# A nanobody against a Phascolarctobacterium cold-shock protein

A leucine in a loop near the end of the target chain is where the nanobody's CDR1 and CDR3 binding loops converge. The target is a cold-shock protein from Phascolarctobacterium, possibly a single domain of it.

Target sequence: MVIVGKVKWFDPNRGFGFIEHGGKGKDVFVHFSAIQNITGYRALHDGQHVCYQIVRGKNGPMAINVTPLSFIRA

Starting nanobody: EVQLLESGGGLVQPGGSLRLSCAASGRTFEILKEAWFRQAPGKERELVSEILVDGVTYYADSVKGRFTISRDNSKNTLYLQMNSLKPEDTAVYYCNAIVVVNNGVRLYWGQGTLVTVSS

This is the structural model for those sequences.
């Protein structure tokens, strides 16, 4: 149920972005409100590894319970 | 619950080597990311290295080329090989892990193991 993916891009000004779907699937929408603060850092950056769950949203698949895994892209 | 147990710390001379271990145990869990942190006296805790479930690693600049993080999945054990140790590497080393337990994502810390590099 929990999926590991990589942030394709995230726009902090608009508060949303997309996670690359594993393999060849469509990108998964992520809104900033879905980001959990379990690890003490609550930010998404392009290329960052995350774990998340997919739910069916009004406009297609979207991520919930998004947890940043890596402290990368410096 | 998941328990992390560090071992392998000790006193070593500059230029020496140590290998730290972090054994993970508990009920059924899936590890998503593991890391080593350290905290020297009077300093903030800092990330030393991390390894993700897909094998991607990161190293702090101060340890690149000297430290190697690795994982033995058959033993659920994380390692940190520390070579060319310097006095500034003296610290308590902690492992942590982000794991999936009962469809929840949780962060666990070990209790730490002391590494002292001194002539």

Every structure and binding outcome described here is computed rather than measured. Numbering is sequential along each chain and follows no antibody scheme.

That leucine, target L69, initially meets binder L32, K33 and I98. CDR2 lies against target H49, S70 and F71, while CDR3 also covers target V2, I38, C51 and T67. All mutations are in the binder, each made on the working design, meaning the best so far.

## The CDR loops around target L69 and V2

What do L52I and V53I do together in CDR2? The modelled interface improves greatly, and both enter the working design. I52 keeps leucine's contacts with target H49 and S70 and adds L69, while I53 rests against target V4, which valine only grazed. Isoleucine's shape probably fits these nonpolar surfaces better, though neither mutation can be credited alone.

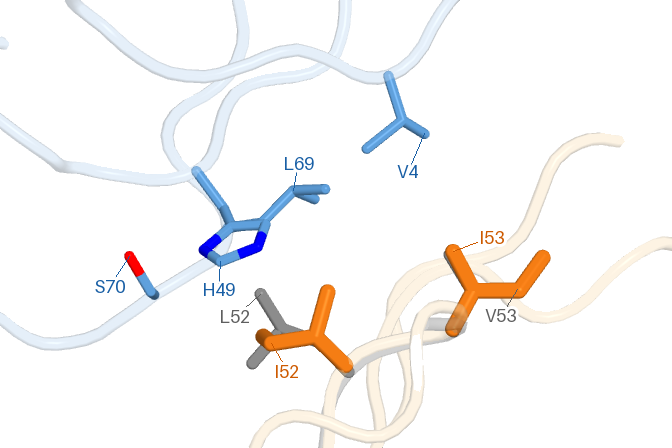
L52I and V53I beside target V4, H49, L69 and S70, with old side chains gray, new ones orange and target residues blue. The close-ups each come from a single predicted structure, whose polar contacts are dashed; some don't hold up in repeat predictions, and the text doesn't count them.

How does V100G in CDR3 fare? The calculation strongly disfavors it, so valine stays. Glycine hardly reaches target V2, which valine covered, and binder V105 also loses target V2 and I38. Removing the side chain may both open a gap and loosen the loop.

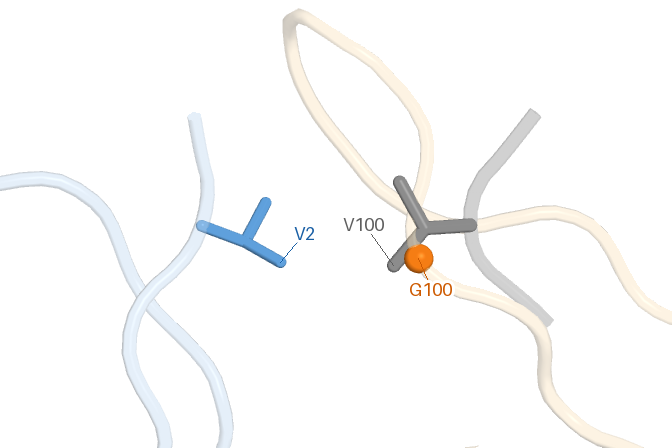
V100G next to target V2.

What about D54N in CDR2 with I98T in CDR3? The pair is expected to hurt badly and is dropped. In the working design, D54 hydrogen-bonds to target H49 and I98 lies against target L69. The mutant cannot be placed reliably on the target, so its contacts offer no explanation.

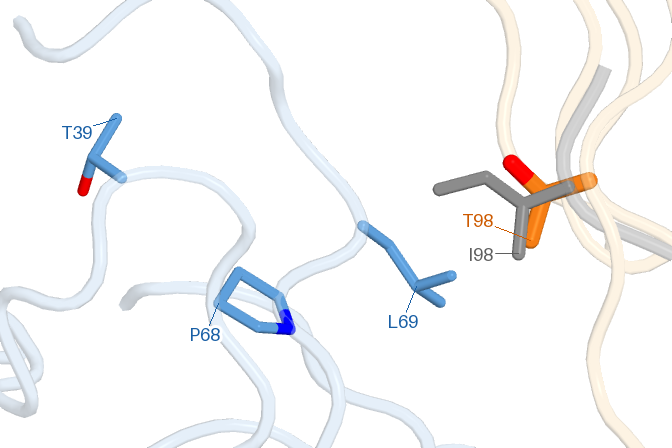
I98T near target T39, P68 and L69.

What happens with L32I in CDR1? The modelled interface deteriorates sharply, and leucine is kept. Both isomers touch target C51 and L69, although binder I52 loses target S70. Branching closer to the backbone may disturb the fit, but the contacts hardly explain so large an effect.

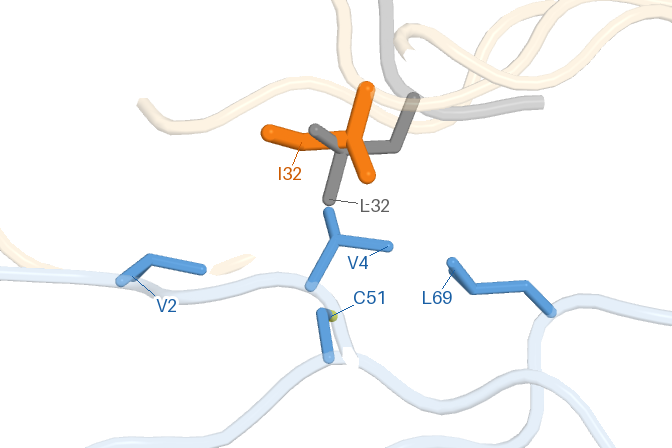
L32I among target V2, V4, C51 and L69.

## Polar contacts and their neighbors

What comes of E30R in CDR1 with G104V in CDR3? The calculation favors this design, and both mutations carry forward. E30 had no stable partner, whereas R30 hydrogen-bonds to the backbone of target V2. Position 104 makes no lasting target contact either way. Arginine, a long hydrogen-bond donor, is the likelier contributor, but an effect of valine on loop shape cannot be excluded.

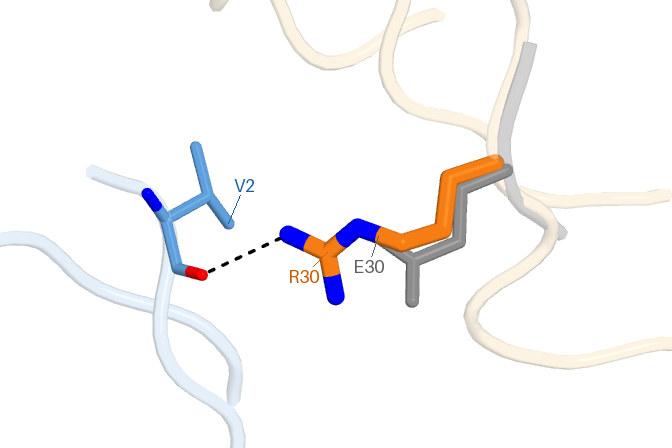
E30R beside target V2.

How do L32Q in CDR1 and D54Y in CDR2 compare? They are strongly disfavored and set aside. Q32 retains target C51 and L69 but loses V4, which leucine touches by this stage. Y54 meets target V4 but gives up the hydrogen bond to H49. Binder K33, V56 and V105 also lose contacts. The cost could come from a polar amide in a nonpolar patch, the missing bond, or both.

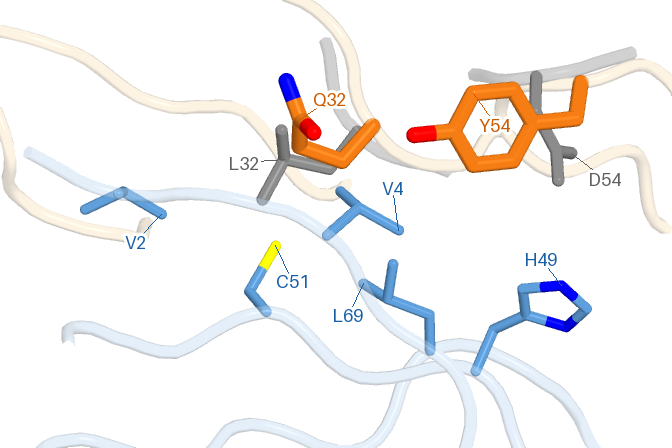
L32Q and D54Y with target V2, V4, H49, C51 and L69.

What if R30K in CDR1 accompanies E50D in CDR2? The modelled interface deteriorates greatly, so neither stays. Lysine loses the backbone bond to target V2. E50 lies along target S70, F71 and I72 and bonds to the backbone of the latter two, while D50 merely brushes that loop. Binder I53 also leaves target V4. Both charges are preserved, which suggests that reach and geometry matter.

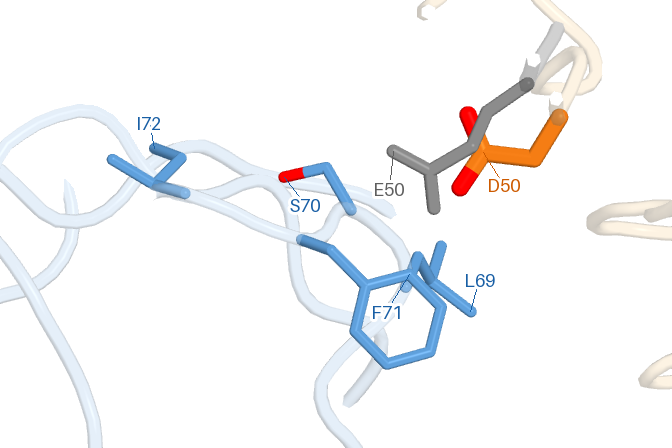
E50D along target L69, S70, F71 and I72.

And R30F alone? It is expected to hurt, and arginine remains. Phenylalanine's side chain cannot donate the hydrogen bond to target V2 and finds no stable contact. Binder Y58 gains packing and D61 a salt bridge, both with target R73, but these apparently do not compensate.

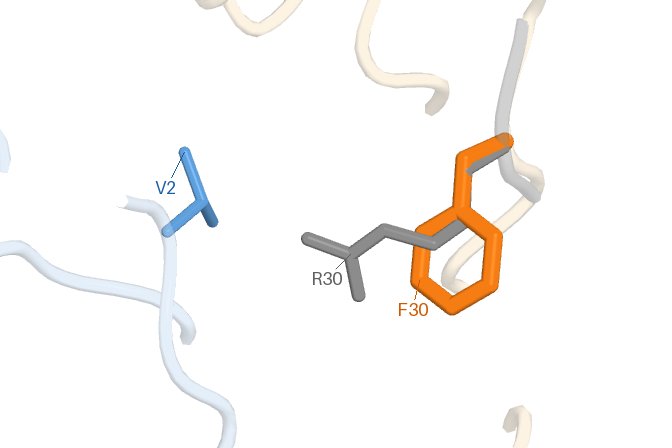
R30F near target V2.

What does D54H do in CDR2? The calculation disfavors it, leaving aspartate in place. Histidine loses the hydrogen bond to target H49 and only skims V4. A compact carboxylate seems the better partner for the target's imidazole ring.

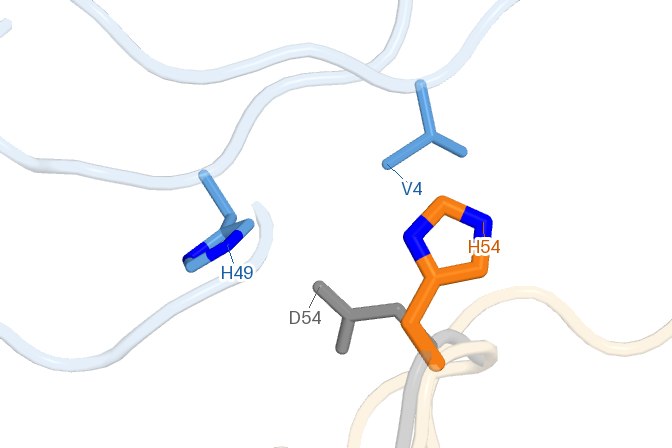
D54H with target V4 and H49.

## The packing surfaces of the CDRs

How does the interface respond to I52Y in CDR2? It deteriorates severely in the model, and isoleucine is retained. Tyrosine still meets target H49 and L69 but loses S70, and the nanobody shifts. Framework L47 leaves target F71, while binder E50 loses target S70 and its bond to the F71 backbone. The ring is probably too bulky for this space.

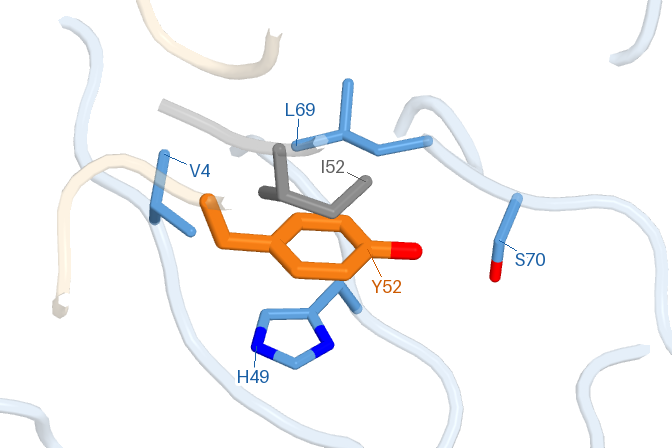
I52Y among target V4, H49, L69 and S70.

What follows from I98L and L107K in CDR3? They are expected to hurt greatly and are discarded. L98 only grazes target T67 and L69, where isoleucine sat firmly against L69. K107 loses leucine's faint contact with target I38 and T39, and binder E50, V56 and V105 lose packing too. Altered branching or the added charge may be responsible.

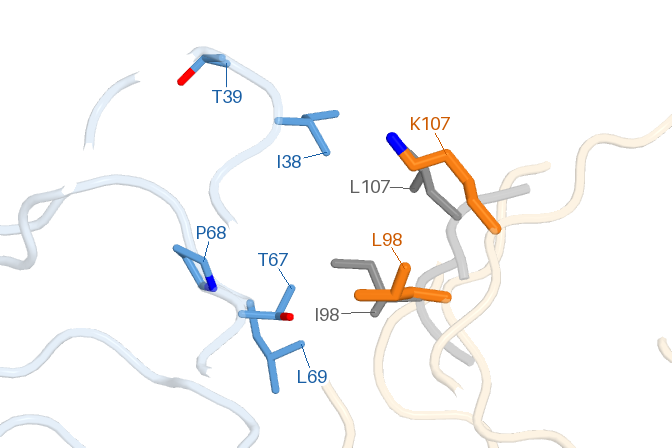
I98L and L107K near target I38, T39, T67, P68 and L69.

What about D54L in CDR2 with I98M in CDR3? This design is heavily disfavored and goes no further. L54 replaces the hydrogen bond with packing against target V4 and H49, while M98 meets target T67 instead of L69. Binder F37 gains target F71, but binder K33, E50 and I52 lose contacts along the same loop. The new nonpolar contacts seem a poor exchange for the original fit.

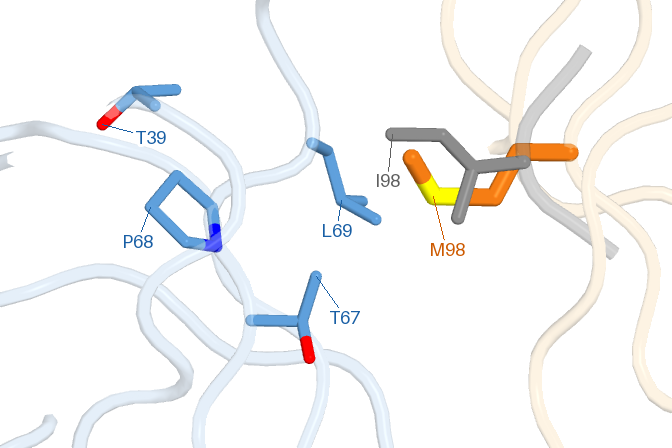
I98M beside target T39, T67, P68 and L69.

How do L32Y in CDR1 and V105W in CDR3 fare? The calculation strongly disfavors them, and neither is kept. L32 normally touches target V4, C51 and L69, and V105 touches target V2, I38, C51 and T67. No dependable arrangement emerges for the mutant, so crowding by the large rings is only a guess.

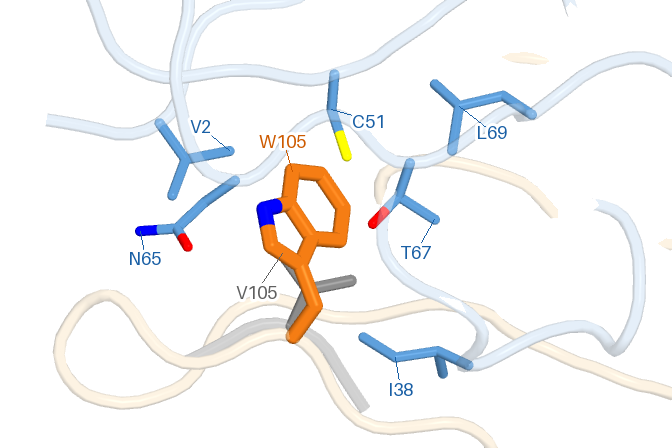
V105W laid onto the earlier design's pose, with target V2, I38, C51, T67 and L69.

## CDR2 along target H49 and the F71 loop

What does V56T change in CDR2? The modelled interface improves, and T56 joins the working design. Both residues rest against target H49, and binder I52 loses target S70, so the contacts do not explain the gain. A hydroxyl on a side chain of similar size may suit the histidine's polar surroundings.

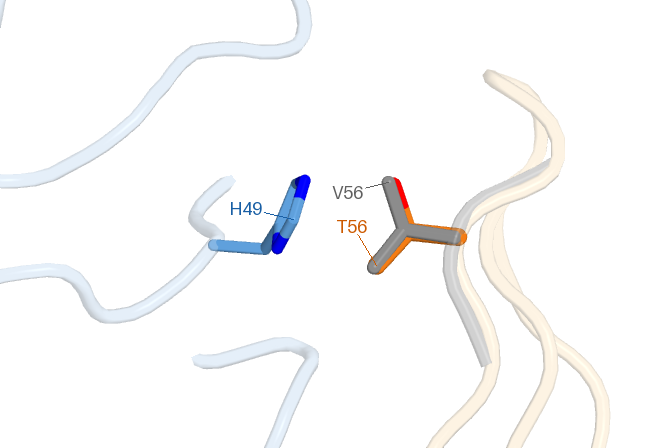
V56T next to target H49.

What results from E50A in CDR2 with L107V in CDR3? The pair is expected to hurt considerably and is dropped. Alanine loses glutamate's packing and its backbone bonds to target F71 and I72, while V107 loses the light touch on target I38 and T39. The nanobody shifts, and its L47, I52 and Y58 lose contacts. As with E50D, this suggests an anchoring role for glutamate, though neither design isolates it.

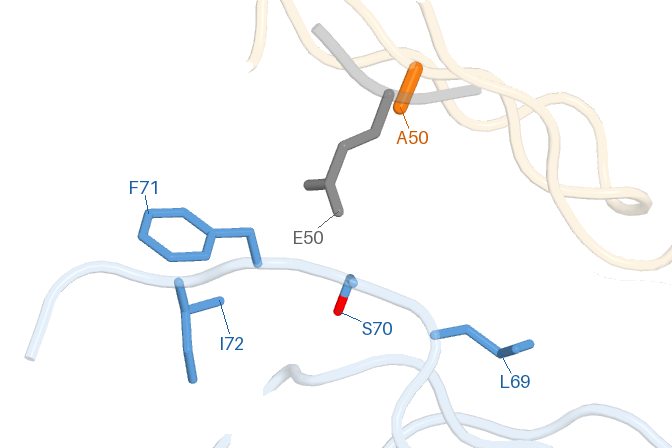
E50A along target L69, S70, F71 and I72.

What happens when I52L in CDR2 is paired with N103D in CDR3? The modelled interface deteriorates steeply, and the working design stands. L52 keeps target H49 but loses L69, and binder Y58 loses its hydrogen bond to target H49 and its contact with S70. Position 103 skims target M1, V2 and Q53 either way. The contacts point toward position 52, although the new charge may contribute.

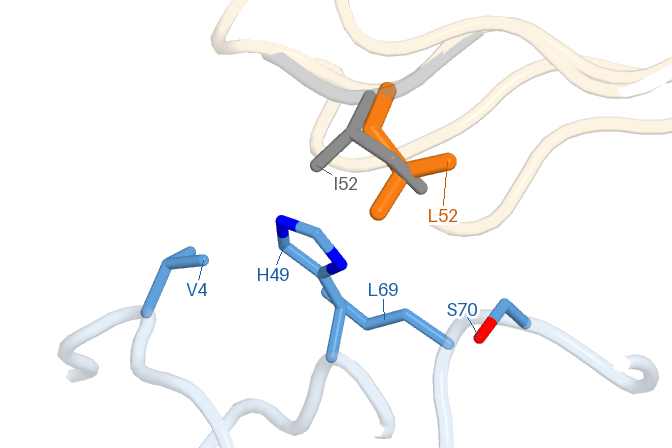
I52L among target V4, H49, L69 and S70.

## The whole interface

The best design carries E30R, L52I, V53I, V56T and G104V. The calculation strongly favors it over the start and predicts its interface with confidence.

Final nanobody: EVQLLESGGGLVQPGGSLRLSCAASGRTFRILKEAWFRQAPGKERELVSEIIIDGTTYYADSVKGRFTISRDNSKNTLYLQMNSLKPEDTAVYYCNAIVVVNNVVRLYWGQGTLVTVSS

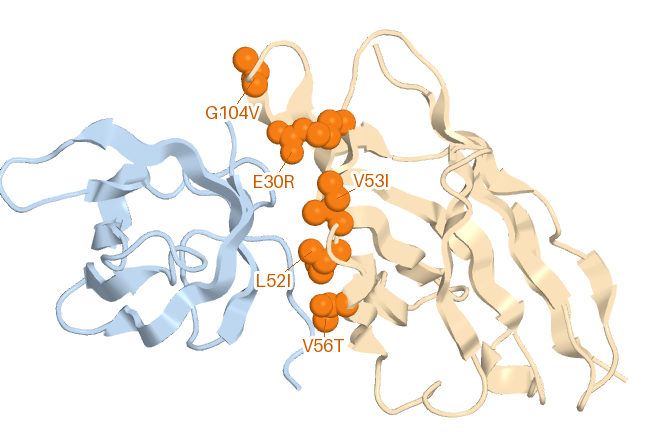
The final complex, with the target pale blue, the binder pale orange and side chains that differ from the start as orange spheres.

The predictions favor closely fitted aliphatic side chains on the binder: L32, I52 and I98 around target L69, I53 on target V4, and V100 and V105 over target V2. Around them, they favor polar groups with suitable reach: E50 for the target backbone at F71 and I72, R30 for the target backbone at V2, and D54 and T56 beside target H49. Binder K33, L47 and Y58 also contribute contacts but are untested by mutation.

The calculations argue against aromatic rings at the snug aliphatic positions, shorter side chains at binder 50 or 100, and giving up the hydrogen bonds at 30 or 54. Even exchanging leucine and isoleucine can greatly alter the predicted fit.